A leucine near the end of a helix lay at the heart of this binding site, in a hydrophobic patch bordered by charged side chains and a loop. The target was the Retrotransposon Copia-like N-terminal domain-containing protein from Cuscuta campestris.

Target sequence: MDSDKTTDKSPSTTSSNSPHLAFTAISNVKLHVPIQLSFSQPNYKKWSRLFLLLVRRFNLHGFLSGSKIPSSADDDEWFQLDAVLQGWILSTVTDEVSDLVISSTSTASELWHMIHALFHDNKPARAMQLEHQFRTTVKGTMSMATYCQTLRNMADWLDDVDAPVSESQLVLQLLRGLPDDL

Starting minibinder, 66 residues: GLLSAAILLAKAMKKYFKILEKLEAGEIDLDDLSDDEREIMRIFKEKRPSIMAYAEELLAEIKAEQ

The two are predicted to dock like this:
Amino acid sequence: MDSDKTTDKSPSTTSSNSPHLAFTAISNVKLHVPIQLSFSQPNYKKWSRLFLLLVRRFNLHGFLSGSKIPSSADDDEWFQLDAVLQGWILSTVTDEVSDLVISSTSTASELWHMIHALFHDNKPARAMQLEHQFRTTVKGTMSMATYCQTLRNMADWLDDVDAPVSESQLVLQLLRGLPDDL
Amino acid sequence: GLLSAAILLAKAMKKYFKILEKLEAGEIDLDDLSDDEREIMRIFKEKRPSIMAYAEELLAEIKAEQ
């Protein structure tokens, strides 16, 4: 049973133009944005950068910025591309993130800006929490490579919330977290 | 990865030895150190053998990953 486009009645109204490229990429968005935006890994800067690259590749940035609006209520292509973008956003975020934004937005631009606000509100509180985690991280039973990478990941997270860690601070925490002997 | 970890640890060691050299030569004294630099000196005084052993362990892991 086809529950999607297998009947092919829809294609008779569109003559297979540039918009087909965005439609053919729907199932492959993870190839372009191979990370998932989440609260547990504050990676908004990386996610947004990758997502913007995808959007620019398909010439759809105006839909995110809000500068491109439908020409009329009958501008079906605009609404179809907007729905594609919403789907791309929602499929590259965790369920927790999508649950917070999906009911209060109706366009990709609204969704994009709501997510931006969500990850930039309460930065001081998030920074304090991440700084505490950073300062309490120790090597323990981790390999040195894993330990160093853990600290670097936290430094990246702190940069995302405008509390960047200096190289001196990174070095200092590396040394603090080492056990007294092997 | 492993190379990045090795670079970070090497930077820590270099910072320690450079400060130590200047202190022993009389080019600076303890009042010239920042709070972070004093803490680095304290940690190395306390943990030097462990730090050196971890540096060797990391180099061994780099060789094994090749």

All structures and effects on binding described here were computed from a model of the interface, and none was measured.

That leucine was Leu175. In the starting model, the binder's first helix ran across target Ala145, Cys148, Arg152 and Leu174, while its second covered Leu172 and Leu175 and reached the following loop and Met144. Throughout, residues numbered 139 and above belong to the target, and those up to 66 to the binder.

## Step 1: Ala53Tyr

With Ala53Tyr on the binder, predicted affinity increased relative to the starting design. Ala53, in the second helix, had rested against Leu182 in the target loop, and tyrosine kept that partner. Its ring probably covered more of the leucine than a methyl group could, although binder Ser50 lost Asp181 and Tyr54 lost Leu178 and Leu182. This variant became the current lead.

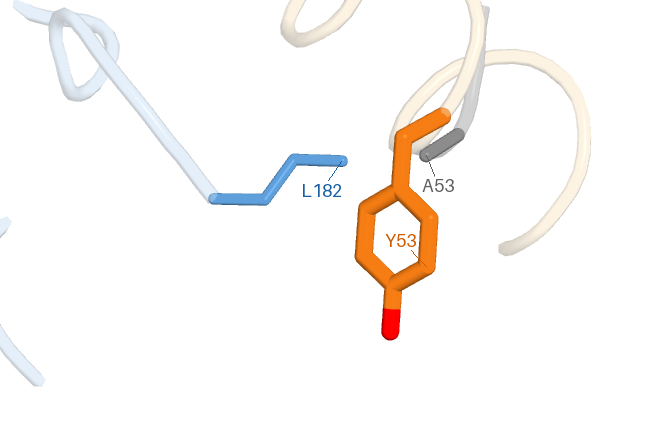
Ala53Tyr beside target Leu182, with the old side chain in gray, the new one in orange and target residues in blue. Each close-up shows one of several predicted models, with close polar atoms joined by dashes; some don't hold up in repeat predictions, and the text doesn't count them.

## Step 2: Leu8Ile

Within the first helix, the Leu8Ile mutation left predicted affinity essentially unaltered. Leucine had contacted target Leu170, while isoleucine reached Leu174 as well, and binder Glu57 and Glu61 picked up contacts with Met144. The extra contacts brought no clear benefit, suggesting that either aliphatic side chain suited this patch. Leu8 was retained.

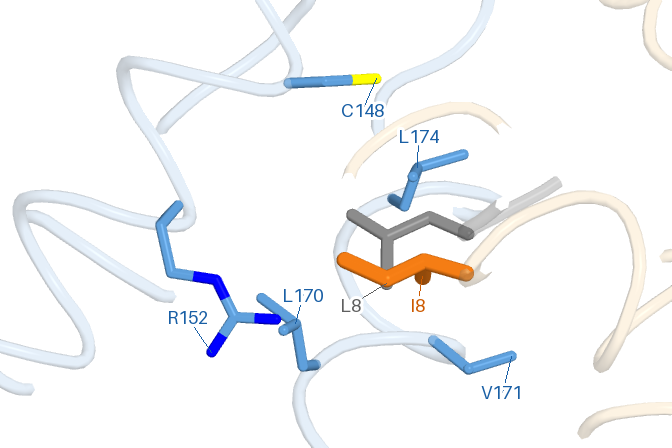
Leu8Ile among target Cys148, Arg152, Leu170, Val171 and Leu174.

## Step 3: Glu39Trp

Placed in the current lead, Glu39Trp appeared highly unfavorable to predicted binding. The glutamate, in the second helix, had lain against target Leu172. With tryptophan the binder could not be placed reliably, so there were no new contacts to interpret. A bulky, rigid ring may have fitted poorly where a flexible side chain had been, and the mutation was dropped.

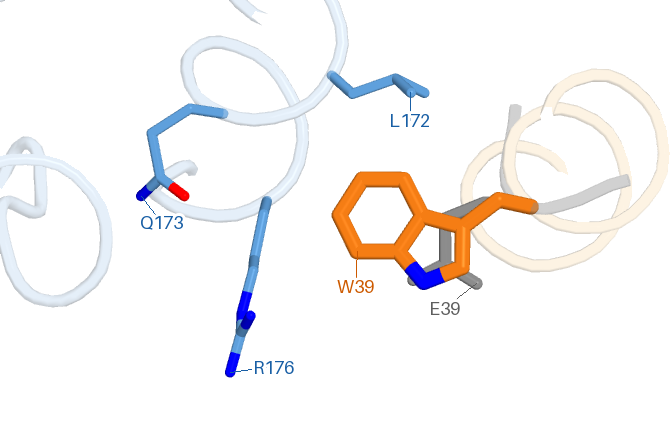
Glu39Trp with target Leu172, Gln173 and Arg176.

## Step 4: Leu2Pro

The Leu2Pro variant was predicted to associate with the target about as readily as the current lead. Leu2 had leaned on target Ala145, which proline only grazed. Proline is often tolerated at the start of a helix, and the weakened contact apparently mattered little. The lead kept its leucine.

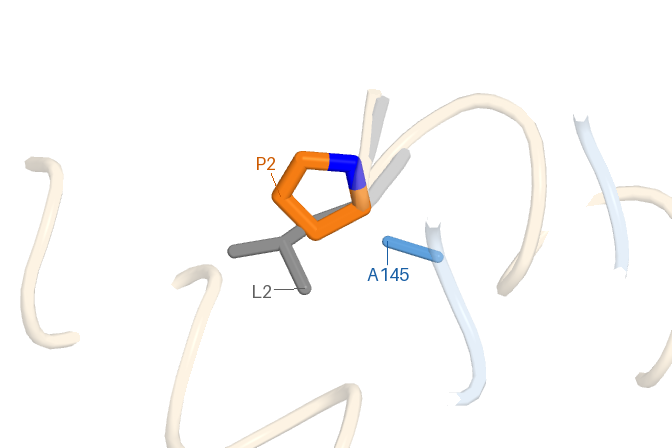
Leu2Pro next to target Ala145.

## Step 5: Ser4Gln and Ile51Trp

The variant combining Ser4Gln and Ile51Trp performed far worse than the current lead in the predictions. Ser4 had formed a hydrogen bond with target Arg152, and Ile51 had sat against Leu175, but the new complex had no dependable arrangement. Tryptophan may have crowded Leu175, or the longer glutamine may have spoiled the hydrogen bond. The two effects could not be separated, and neither mutation was kept.

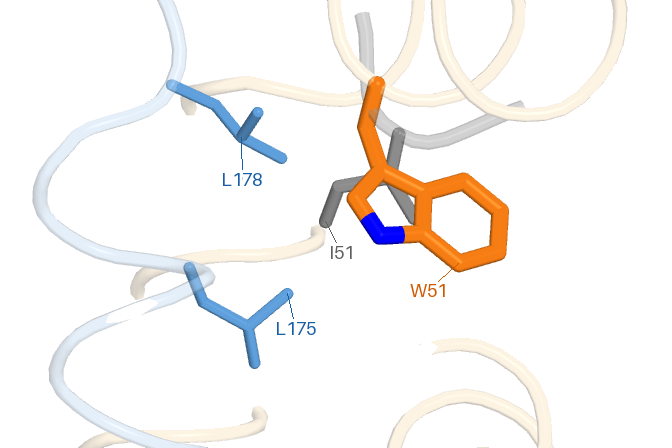
Ile51Trp with target Leu175 and Leu178.

## Step 6: Lys15Tyr

With Lys15Tyr on the binder, computed affinity roughly matched that of the current lead. A hydrogen bond from this first-helix lysine to target Ser168 gave way to tyrosine packing against the same serine, while binder Leu2 lost touch with Ala145. One modest interaction seemed to stand in for another, and the lead was unchanged.

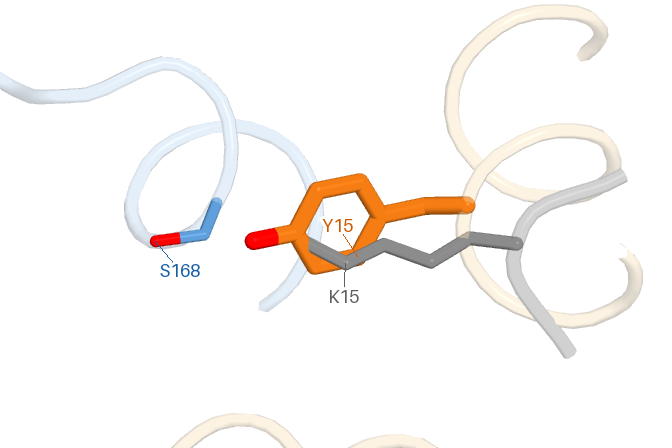
Lys15Tyr beside target Ser168.

## Step 7: Phe44His

Within the second helix, Phe44His decreased the binder's predicted affinity. Phenylalanine had pressed against target Leu175, whereas histidine scarcely reached it. The smaller, more polar ring probably made a poorer cover for this hydrophobic side chain. Phe44 stayed.

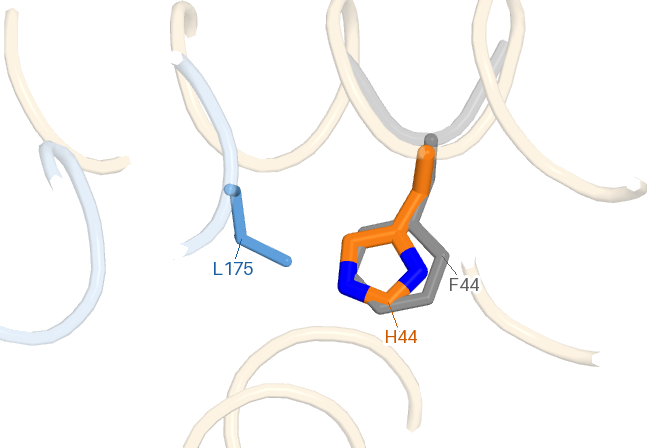
Phe44His beside target Leu175.

## Step 8: Lys15Asn

Lys15Asn, when placed in the current lead, seemed inconsequential for modelled binding. The shorter asparagine lost the hydrogen bond to target Ser168 and found no lasting partner. Elsewhere, binder Asp36 gained contact with Ser168, while Lys11 lost its packing with Glu167 and Ala12 with Leu175. Together with the tyrosine result, this suggested that the hydrogen bond from position 15 was dispensable. The mutation was not carried forward.

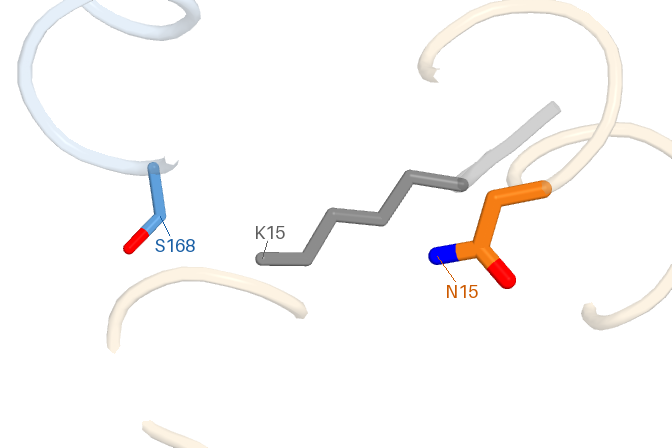
Lys15Asn with target Ser168.

## Step 9: Tyr54Ala

Against the target, the Tyr54Ala variant was predicted to perform on par with the current lead. The tyrosine, in the second helix, had spanned target Lys139, Met144 and Pro179, whereas alanine met Met144 and Leu178. Binder Tyr53 lost Leu182, but Pro49 settled against Asp181 and Ser50 formed hydrogen bonds with it. These new loop contacts may have offset the missing ring. Tyr54 remained in the lead.

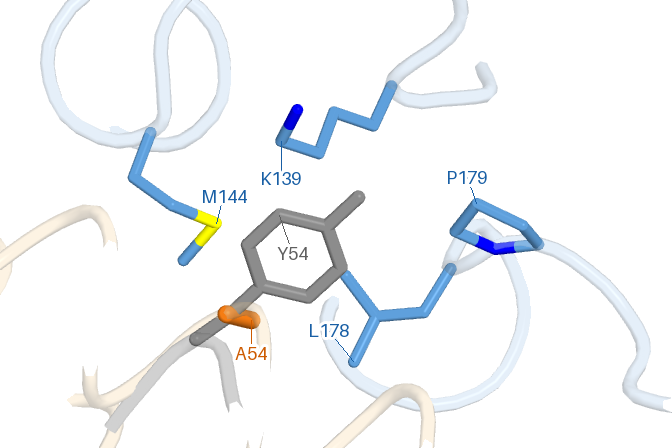
Tyr54Ala among target Lys139, Met144, Leu178 and Pro179.

## Step 10: Lys47Phe

With Lys47Phe on the binder, predicted affinity fell far below that of the current lead. From the second helix, Lys47 had donated hydrogen bonds to the backbone of target Leu175, Arg176 and Leu178 and formed a salt bridge with Asp180. Carbonyl oxygens exposed at the end of a helix suit a positively charged donor. Phenylalanine offers neither charge nor donor, which probably explained why no trustworthy complex emerged. It was discarded.

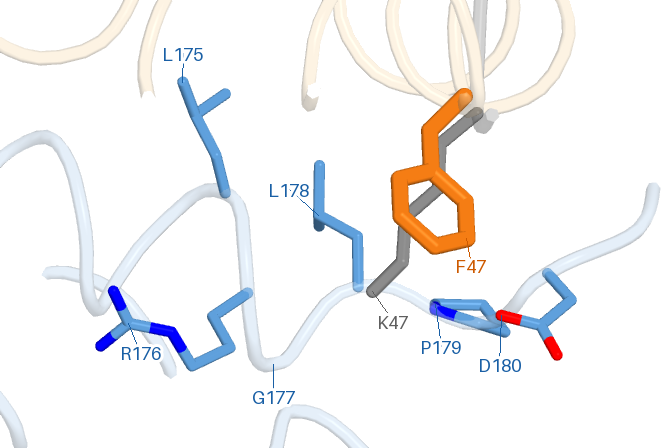
Lys47Phe with the target segment from Leu175 to Asp180.

## Step 11: Glu39Asn and Lys47Ile

Together, Glu39Asn and Lys47Ile sharply decreased the binder's computed affinity. Glu39 had touched target Leu172, and Lys47 had held the helix end and Asp180, but the variant's position on the target was uncertain. Isoleucine, like phenylalanine, cannot replace lysine's polar bonds, which offered a plausible cause, although Glu39Asn may also have contributed. Both were set aside.

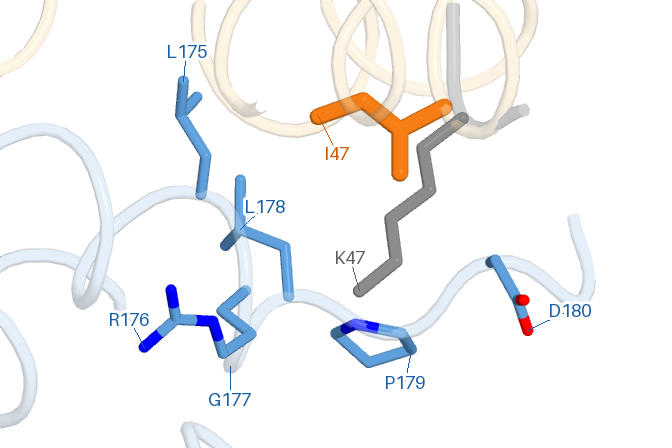
Lys47Ile with target Leu175, Arg176, Gly177, Leu178, Pro179 and Asp180.

## Step 12: Lys47Arg and Glu65Met

Lys47Arg and Glu65Met, placed together in the current lead, appeared strongly favorable to predicted binding. Arginine kept the hydrogen bonds to the backbone of target Leu175 and Leu178 and the salt bridge with Asp180, though not the bond to Arg176. Near the binder's C-terminus, Glu65 had made no consistent contact, and methionine only brushed Ala145.

The binder also shifted on the target. Leu2 and Ala5 engaged Gln149, while Ser4 lost its hydrogen bond to Arg152, Ala5 left Cys148 and Leu8 left Leu170. Arginine's longer reach may have favored this seating, but the pair alone could not show which mutation was responsible. Both entered the new lead.

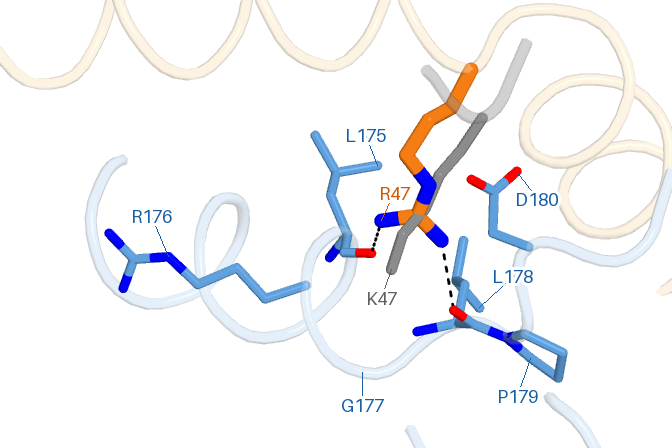
Lys47Arg alongside target residues Leu175 through Asp180.

## Step 13: Ser50Glu

The Ser50Glu variant was predicted to associate more readily than the current lead. Serine had hydrogen-bonded to target Asp180 and touched Leu182, and glutamate kept only the leucine contact. Elsewhere, binder Arg47 gained a hydrogen bond to the backbone of Pro179, Leu8 met Arg152 and Tyr16 met Glu167. An added negative charge beside an acidic loop was no obvious advantage, so the benefit may have come from those indirect adjustments. Glu50 was carried forward.

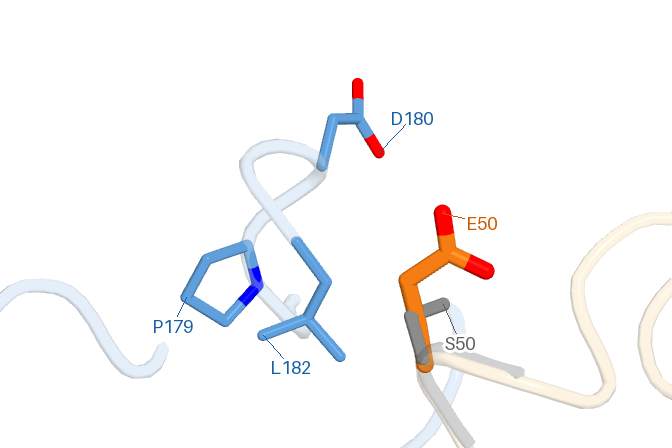
Ser50Glu near target Pro179, Asp180 and Leu182.

## Step 14: Arg47Lys

Against the target, the Arg47Lys variant performed far worse than the current lead in the model. Lysine bonded to the backbone of target Leu175, Arg176 and Leu178, but lacked arginine's contacts with Pro179 and Asp180. The first helix also returned toward its earlier contacts, with Leu2 and Ala5 leaving Gln149 and Leu8 regaining Leu170.

Because Met65 and Glu50 were still present, this step isolated the value of arginine in this lead. Its broad guanidinium group probably spanned the helix end and loop in a way that lysine's amine could not. Arg47 was kept.

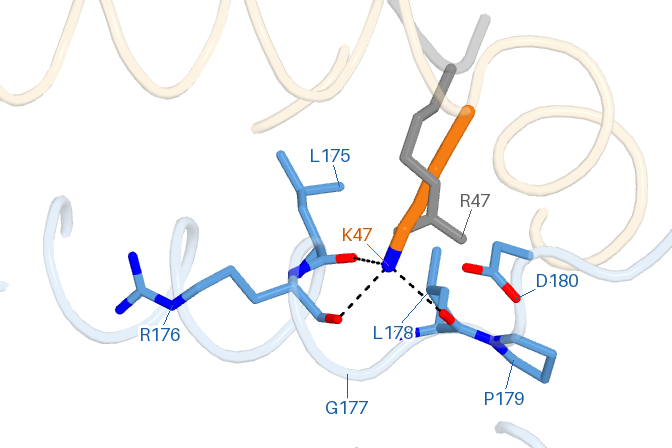
Arg47Lys with the target stretch from Leu175 to Asp180.

## Step 15: Leu2Val and Glu39Arg

With Leu2Val and Glu39Arg on the binder, expected affinity was about level with the current lead. Valine still touched target Ala145 and Gln149, without the backbone hydrogen bond to the latter. Arginine preserved the contact with Leu172 but gave up the salt bridge with Arg176. Unless the mutations offset each other, a flexible chain along Leu172 mattered more at position 39 than its charge. Neither was adopted.

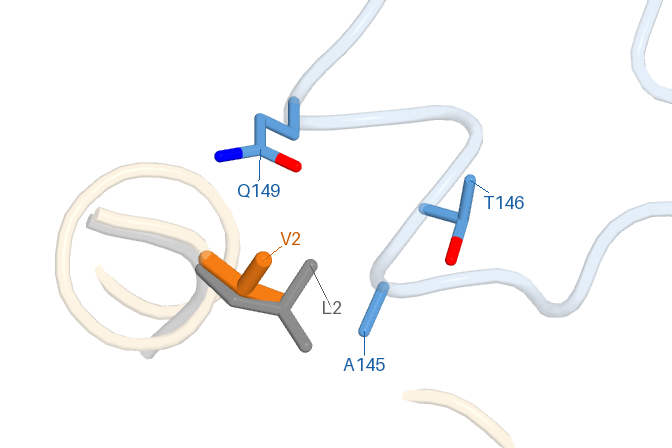
Leu2Val beside target Ala145, Thr146 and Gln149.

## Step 16: Ala6Ser and Phe44Tyr

Within the binder, Ala6Ser and Phe44Tyr together made little difference to predicted affinity. Ala6 had rested on target Ala145, while serine only skimmed Ala145 and Cys148. Tyrosine maintained the contact with Leu175 that histidine had weakened, consistent with a preference for a six-membered aromatic ring there. The lead stayed as it was.

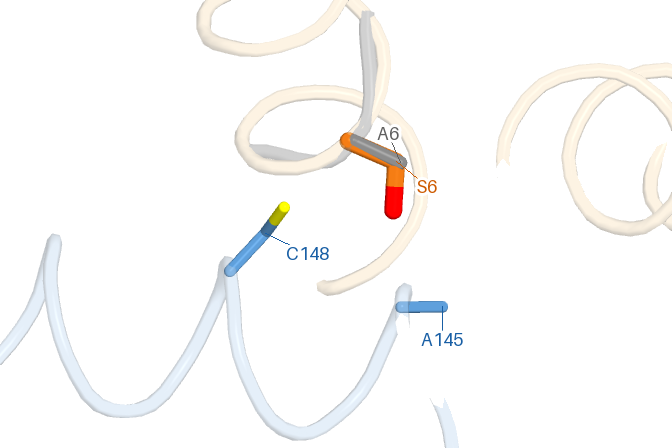
Ala6Ser near target Ala145 and Cys148.

## Step 17: Ala5Leu

Ala5Leu, when placed in the current lead, seemed very unfavorable to modelled binding. Alanine had fitted against target Gln149 and Arg152, whereas leucine reached Cys148, Leu170 and Leu174. Binder Leu8 moved from Arg152 to Glu167 and Leu170, Leu2 lost its packing with Gln149, and Ala6 left Ala145. Despite its hydrophobic partners, the larger side chain probably pushed the first helix out of its preferred seat. Ala5 was retained.

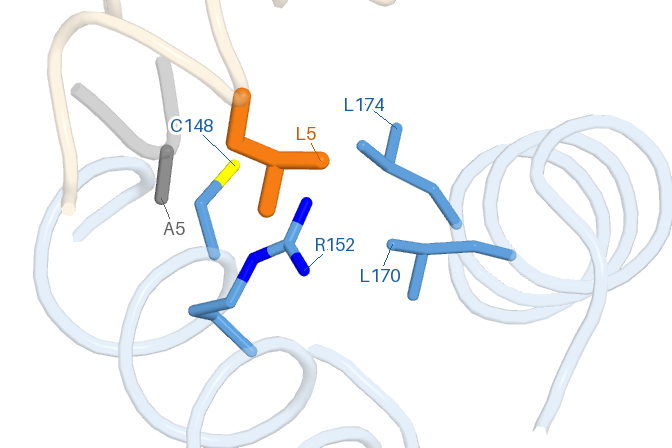
Ala5Leu with target Cys148, Arg152, Leu170 and Leu174, the old binder overlaid on the new pose.

## The resulting design

The best design was the lead from step 13, carrying Lys47Arg, Ser50Glu, Ala53Tyr and Glu65Met. It was predicted to bind far better than the start, and its interface was modelled with confidence.

Final sequence: GLLSAAILLAKAMKKYFKILEKLEAGEIDLDDLSDDEREIMRIFKERRPEIMYYAEELLAEIKAMQ

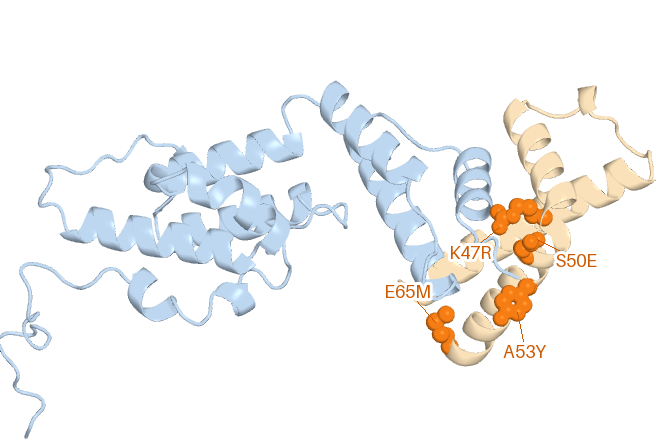
The whole final complex, with the target in pale blue, the binder in pale orange and side chains that differ from the start as orange spheres.

## What the predictions favored

Above all, the predictions favored a positively charged hydrogen-bond donor at binder position 47, facing the target backbone at Leu175, Leu178 and Pro179, with arginine well ahead of lysine. Beside it, binder Ile43, Phe44 and Ile51 covered Leu175, and position 44 appeared to suit phenylalanine or tyrosine. Tyr53 and Glu50 were favored next to target Leu182, as was a small residue at position 5 against Gln149 and Arg152. Positions 2, 6, 8, 15 and 54 tolerated the substitutions tried, position 39 seemed to accept a flexible side chain of either charge, and the contribution of Met65 remained unresolved.

The predictions argued against hydrophobic residues at position 47, histidine at 44, leucine at 5 and tryptophan at 39. Tryptophan at 51 was also suspect, though it was tested only together with Ser4Gln.